# Design review: a minibinder against a Chloroflexota methylated-DNA--protein-cysteine methyltransferase

Target sequence: MNEAFSFDSAIGRITLYCTEAGISQVNLGGSHTELRINNISPILLEASCQINEYLNRQRQVFDLPLDWTAIQGFQRDVLDLTRQIAFGEVLTYGEIARRLGKPAASRAVGAALGRNPMPLLIPCHRVVAANRSLTGYSAADGIKTKAWLLTLEGGKVVGQKLV

Starting binder, an 89-residue minibinder: MSENDKKVVEMLLKEAEKIKKEALAKGDKVGISRAVFLFIQAKRILAERNNSSEEAKKDKAEYHQMVREGASYEEIIKILDKLEKKLKN

Modelled complex:
């Protein structure tokens, strides 16, 4: 049974979804979501608290079960690598492609990151272009949210470029 | 207010009280901040369903300022106390 919980945060309204296997989707800045409630899942409450702690600079690493069952193939490979990028660090799309043994696949890496179902928990905001341009972000206020998250993590963003 | 909204608010308040008690016993700043977050979400739901959004906006603004400024343990405790008094009225 799928459950959902919405809460307000420093980056707008966040809606979390879970399955029996863990957190399955994070929606940043989306429309209000119907909550399925007899009881709020303990996983959703814990996840909301950890995300709030991250946004308050009180947490750098999430300790939450994630449901990967809907993430397959090349997208799974991209998101597995992206999950390992540490707080305050970045990789480029090309570096991810190279590490996957597919150095010509930078655009496909970008497409896979754009379909990330669990932003923040899988930190796609930590992936930038070769010239360190932020280029895009498919959630919330787009590049503004990406810049805010990189700044939260100790980076400096000038003109949509991580300097 | 719907029965579902009441259950959500009750669960948020129950969890916030549990976390508050544990965090106060330990002087745990992160735990107090977590309790404040949950109380704010409960107030948000109450305000949205009772058309009393101005107080919720003020509480949200204070919380945002706490986040932005890196509030001390004592400052978070003050926010927590204020939120609890408002919720008990």

## The site

The binder's second helix lay across a target helix bearing Glu46, Cys49, Asn52 and Glu53, and reached the strand residues Phe7, Asp8 and Arg13. Its first helix met the target's Phe5, Leu45 and the loop around Ile40, while its third approached Ala10 and Asn56.

All structures here were modeled, and the binding outcomes were predicted from them rather than measured. Each mutant was made from and compared with the best design so far, called the template. Mutations always refer to the binder.

## Helix 2 and its surroundings

Model output for F37I+R44H showed severely impaired binding. Binder Phe37 had rested against target Phe7, Ser48, Cys49 and Asn52, while Arg44 had bonded to the target's Ser6 backbone and Asp8 carboxylate. The mutant could not be placed reliably. Both replacements shortened the side chain's reach, but their effects could not be separated.

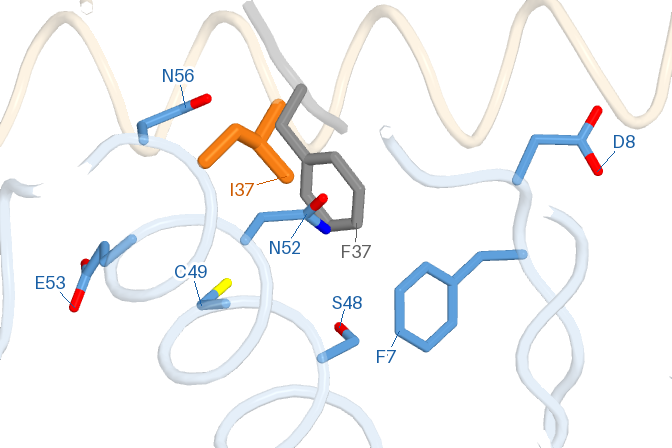
F37I near target Phe7, Ser48, Cys49 and Asn52, with the old side chain gray, the new one orange and target residues blue. Here and below, any dashes link polar atoms that lie close in one sampled model; the description keeps to bonds found in a majority of the models.

As I read the prediction, N51G+D81E was a gain for binding, and it became the template. Neither the loop position 51 nor position 81 in helix 4 kept up contact with the target, before or after. Glycine can ease a tight turn, but the contacts did not explain the gain.

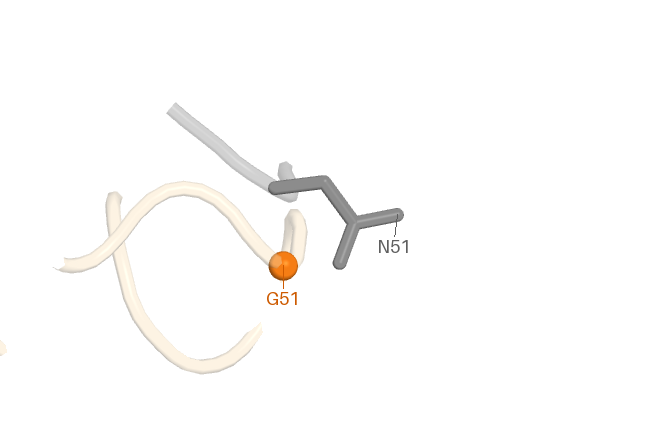
N51G, with no target residue near enough to draw.

With V30I+I40L+K60S, the binder was predicted to bind more tightly, and all three mutations were carried forward. Binder Ile30 covered target Glu53 and Gln58 as valine had, Leu40 stayed off the interface, and Ser60 gave up lysine's contact with target Asp8. Binder His64 gained hydrogen bonds to target Asn52 and Asn56, and Val67 reached Gln58, although Arg44 lost its salt bridge to Asp8. Better seating of helix 3 may have been responsible.

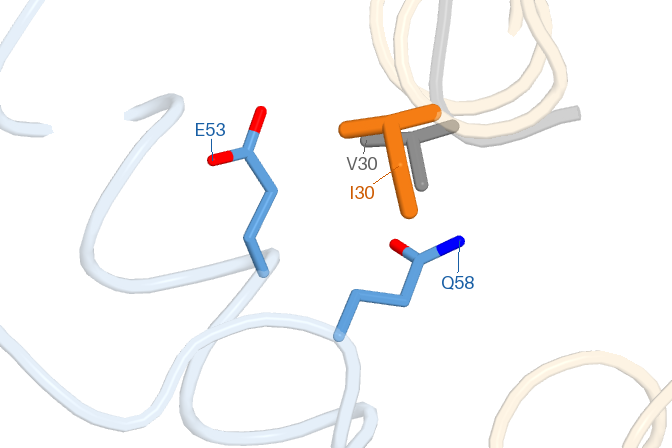
V30I beside target Glu53 and Gln58.

## Helix 1 and the adjoining face of helix 2

V8R had an essentially neutral influence on predicted binding and was not kept. Arginine preserved valine's contact with target Ile40 and added hydrogen bonds to the target backbone at Ala4 and Ile37. The cost of immobilizing and desolvating a long, charged side chain may have offset those bonds.

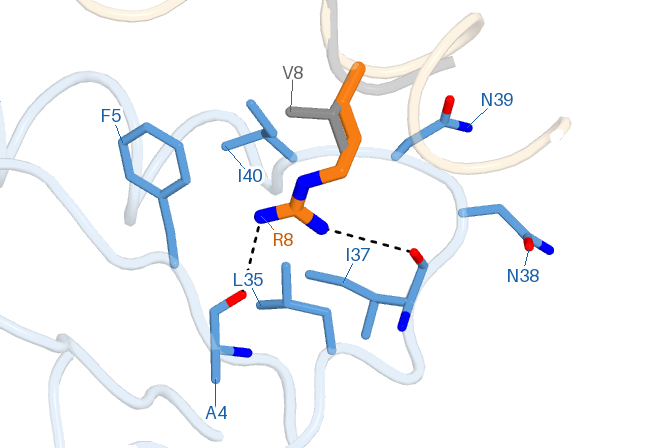
V8R near target Ala4, Ile37 and Ile40.

For M11I+I30V+R34Y, the model indicated greatly impaired binding. Binder Arg34 had formed salt bridges with target Glu46 and Glu53, whereas tyrosine offered a hydrogen bond to the Leu45 backbone and retained contact with Cys49. Binder Phe37 and Leu38 both came off Cys49, Ile11 lost target Asn39, and Val30 lost Gln58. I suspected chiefly the missing positive charge between the glutamates.

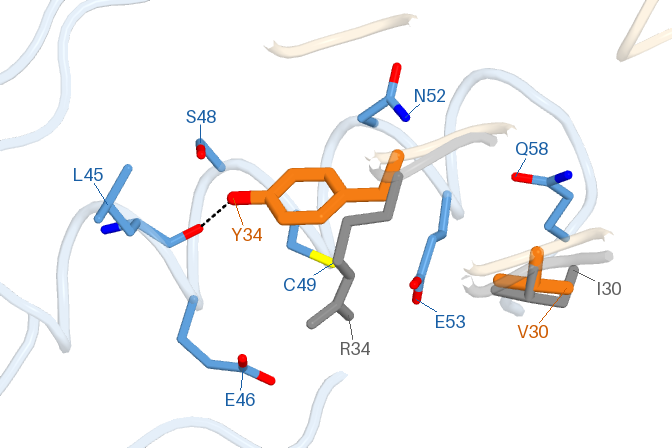
R34Y and I30V near target Leu45, Glu46, Cys49, Glu53 and Gln58.

L12E+R44F amounted to a large predicted loss, and the binder docked differently. Binder Leu12 had lain against target Ile40; as glutamate it paired with Arg13 and bonded to the Asp8 backbone, close to that residue's negative charge. Phe44 could not supply arginine's hydrogen bond to target Ser6 and only grazed Ala10 and Asn56. Putting charge at a hydrophobic contact and removing it from a polar one probably undermined the original arrangement.

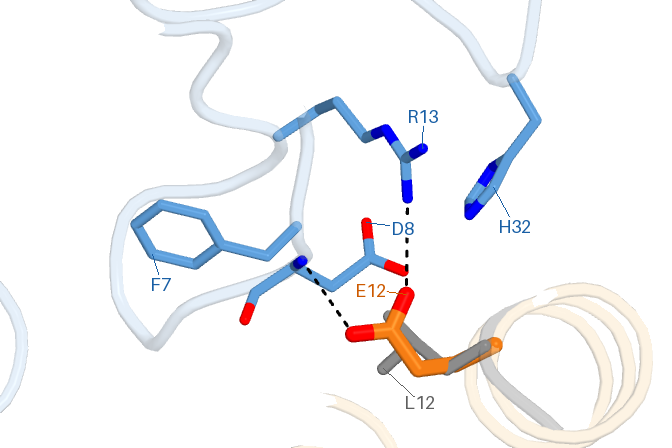
L12E near target Asp8 and Arg13, with the old binder superimposed on the new pose.

R34Y+R44K+H64E was expected to bind far more loosely, and no dependable complex emerged. The mutations removed binder Arg34's partnership with the target glutamates, Arg44's guanidinium beside target Ser6, and His64's imidazole between target Asn52 and Asn56. Lysine preserved the charge at 44, but with two other polar contacts disturbed, its adequacy could not be judged.

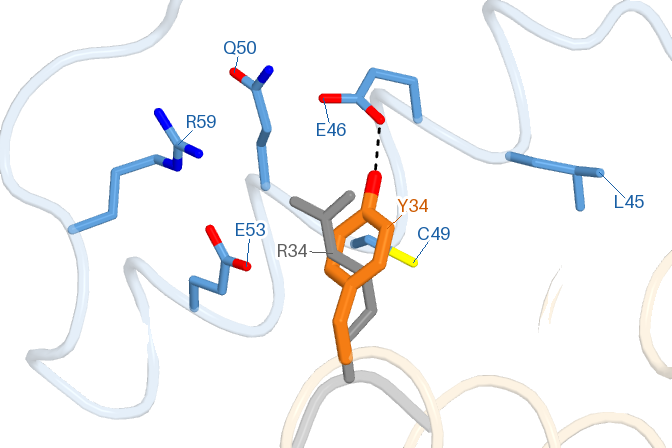
R34Y near target Glu46, Cys49 and Glu53.

N4F+L38I neither favored nor disfavored modeled binding appreciably, so the template stood. Binder Phe4 traded asparagine's backbone hydrogen bonds at target Ile37 and Asn38 for surface contact with both. Ile38 covered target Leu45 and Cys49 as leucine had, suggesting that either aliphatic shape could serve. Binder Gln41 gained contact with target Phe5 but lost its bond to the Asp8 backbone.

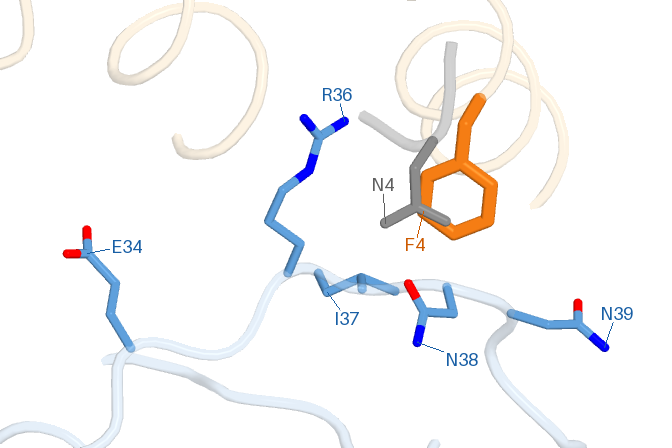
N4F beside target Ile37 and Asn38.

## The middle of helix 2

The computed result for R34V+Q41R was sharply impaired binding. Valine at binder position 34 had neither the length nor the charge to engage target Glu46 and Glu53. Binder Gln41 had fitted against target Phe7 while bonding to the Asp8 backbone, a space arginine may have crowded. No trustworthy placement was found to check either idea.

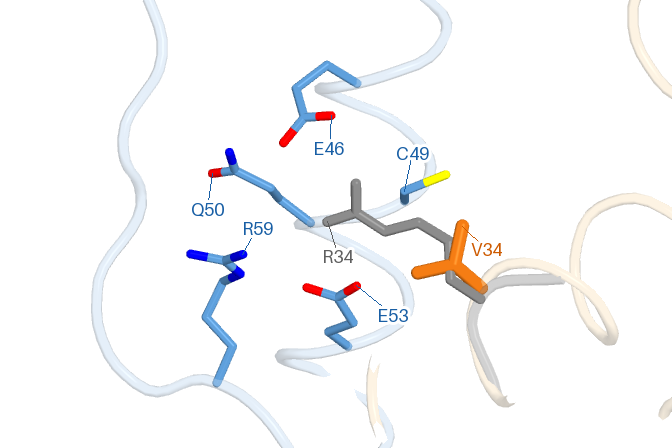
R34V near target Glu46, Cys49 and Glu53, with the mutant superimposed on the template's pose.

I read V8I+S33D+R34F as a heavy loss for predicted binding. Binder Phe34 lay against target Leu45, Ser48 and Cys49 without the salt bridges, and Phe37 lost Ser48 and Cys49 as the binder shifted. Asp33 bonded to target Asn52 and Asn56 instead of Gln58, and Ile8 moved from target Ile40 to Ile37. The new ring appeared to compete with Phe37 for the same surface.

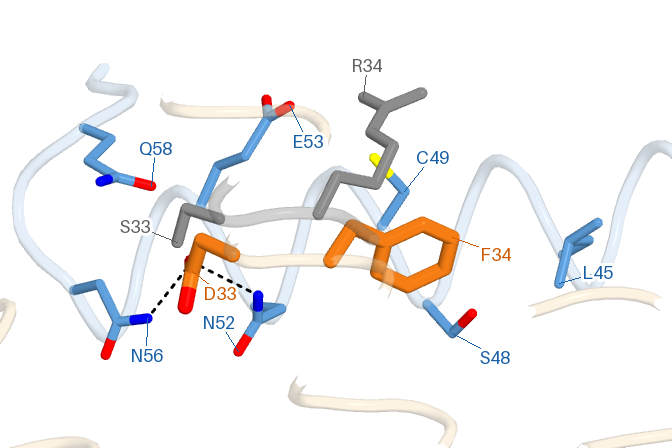
R34F and S33D near target Leu45, Ser48, Cys49, Asn52 and Asn56.

E15D+R44Y was predicted to bind more loosely, though the decline was not severe. Binder Asp15 still touched target Leu45. Tyr44 remained against target Asp8 but lost the Ser6 backbone bond and the Arg13 contact. Removing arginine's unfavorable proximity to Arg13 apparently did not compensate, though the shorter acid at 15 may also have contributed.

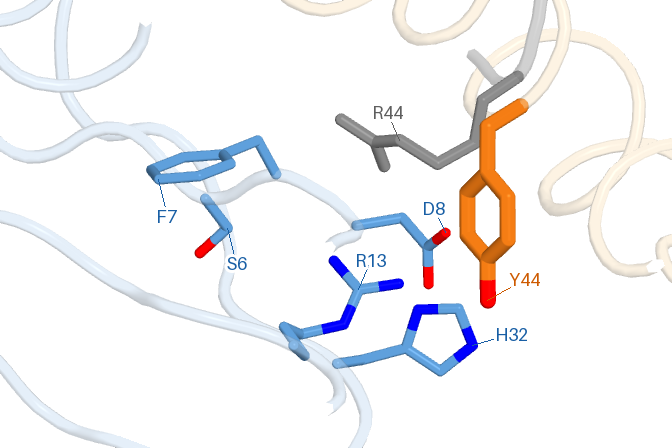
R44Y near target Ser6, Asp8 and Arg13.

## Helix 3 and the neighboring helix 2 contacts

F37I+V67Y strongly disfavored binding in the model. Binder Ile37 retained only target Asn52, abandoning Phe7, Ser48 and Cys49. Tyr67 kept valine's contacts with target Asn56 and Gln58 and added a hydrogen bond to the latter, but binder Ile30 lost its contacts and Arg44 its Ser6 bond. Isoleucine was probably too short to fill the space the phenyl ring had occupied.

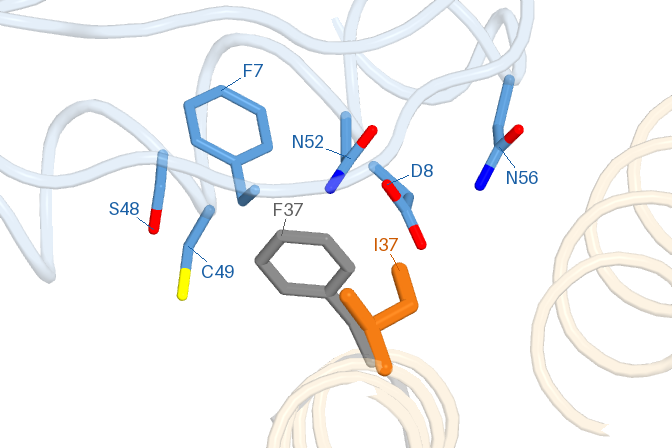
F37I near target Phe7, Ser48, Cys49 and Asn52.

Model output for L38E+R68H pointed to badly impaired binding. Binder Glu38 still met target Leu45 and Cys49, but brought a carboxylate onto a largely nonpolar patch. His68 reached only target Trp148, where arginine had also spanned Leu55 and Asn56. Binder Gln41 lost its bond to target Asp8 as well. Burying charge and losing reach were both plausible causes.

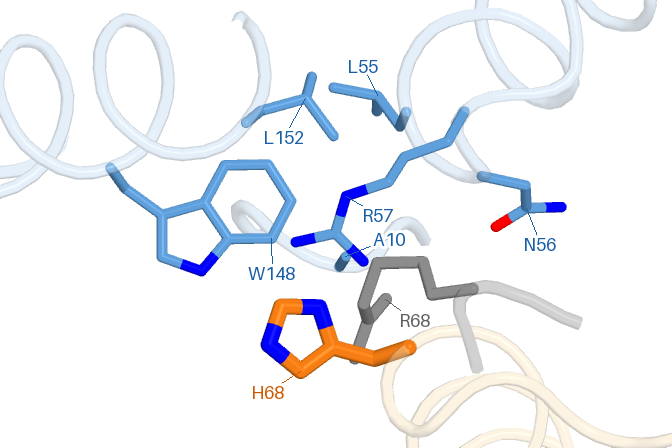
R68H near target Leu55, Asn56 and Trp148.

Y63F, as I read the model, was a gain for binding and became the template. Removing the hydroxyl sacrificed a hydrogen bond to target Asn52, leaving binder Phe63 just brushing Asn52 and Asn56. Binder His64, which already bonded to both asparagines, gained contact with target Ser9. The hydroxyl may have cost more to bury than its bond repaid.

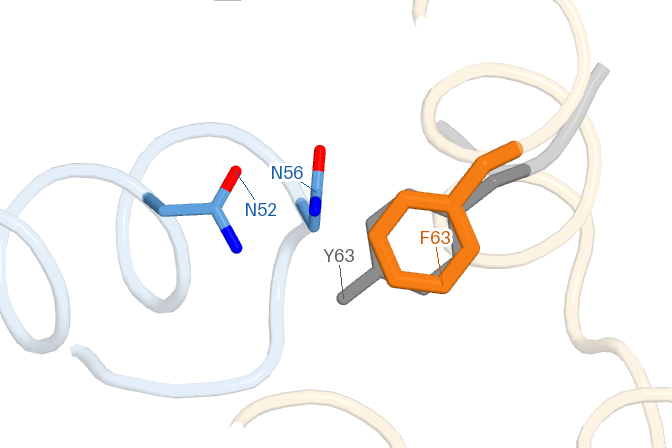
Y63F beside target Asn52 and Asn56.

S33V+R34Y+K57G was computed to bind much more loosely, with no credible docking arrangement. Valine could not reproduce binder Ser33's hydrogen bond to target Gln58, and tyrosine again removed the charge facing Glu46 and Glu53. Binder Lys57 had only skimmed target Asp8, although glycine there could have destabilized helix 3.

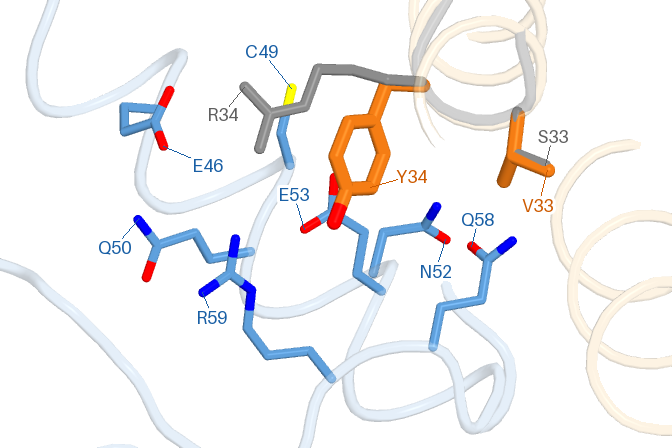
R34Y and S33V near target Glu46, Glu53 and Gln58, with the mutant superimposed on the template's pose.

I30V had little influence on predicted binding and was not adopted. Binder Val30 touched target Glu53 and Gln58, where isoleucine in this template had touched only Glu53. The extra carbon seemed dispensable, suggesting that V30I had not driven the earlier gain from V30I+I40L+K60S.

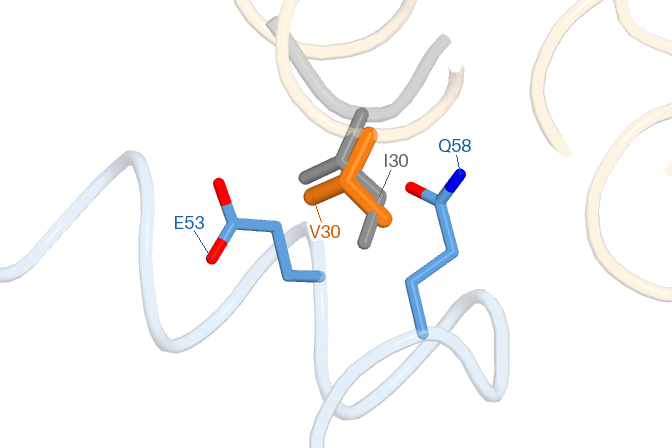
I30V beside target Glu53 and Gln58.

For I30V+S60K+F63Y, the model returned greatly impaired binding. Binder Tyr63 bonded to target Asn52 and Asn56, while His64 lost both of those bonds and Arg68 left target Leu55. Lys60 made no lasting contact, and Val30 again met target Glu53 and Gln58. Since I30V alone had been neutral, the helix 3 reversions were the likelier cause, perhaps acting together to unseat His64.

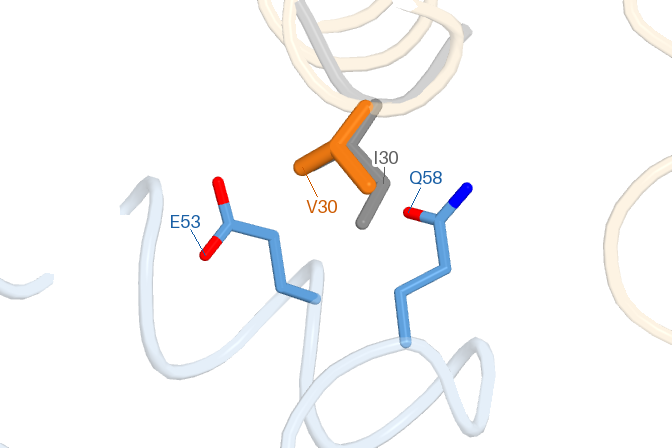
I30V, within the triple mutant, near target Glu53 and Gln58.

## The interface as a whole

The best design carried V30I+I40L+N51G+K60S+Y63F+D81E. Its interface was modeled with confidence, and its predicted binding was far better than that of the starting binder.

Final sequence: MSENDKKVVEMLLKEAEKIKKEALAKGDKIGISRAVFLFLQAKRILAERNGSSEEAKKDSAEFHQMVREGASYEEIIKILEKLEKKLKN

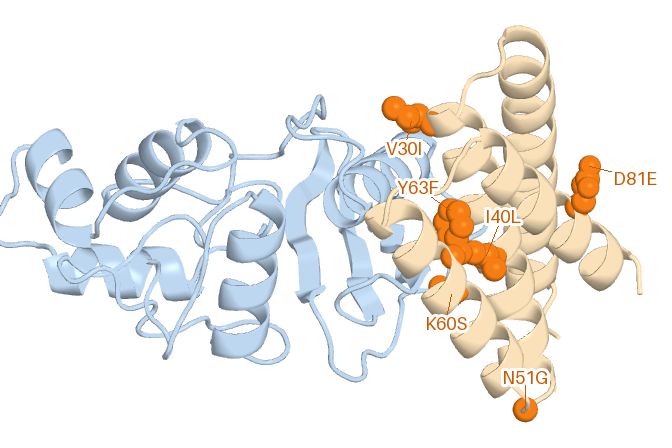
The final complex, with the target pale blue, the binder pale orange and side chains differing from the start as orange spheres.

The predictions favored conserving the contact face of binder helix 2: arginine at 34 between target Glu46 and Glu53, phenylalanine at 37 across Phe7, Ser48 and Cys49, and an aliphatic residue at 38 over Leu45. They also favored glutamine at 41 beside target Phe7 and arginine at 44 reaching the Ser6 backbone. Every mutant altering 34, 37 or 44 fared worse, although none of those changes was tested alone.

On helix 3, the models preferred histidine at 64 bonding to target Asn52 and Asn56, phenylalanine rather than tyrosine at 63, and probably serine at 60 and a long arginine at 68 extending toward target Trp148. Binder positions 4, 8 and 30 appeared more forgiving. The changes the predictions argued against were losing the charge at 34, shrinking the ring at 37, and placing acids at the hydrophobic positions 12 and 38. New hydrogen bonds did not rescue mutants that had given up these central contacts.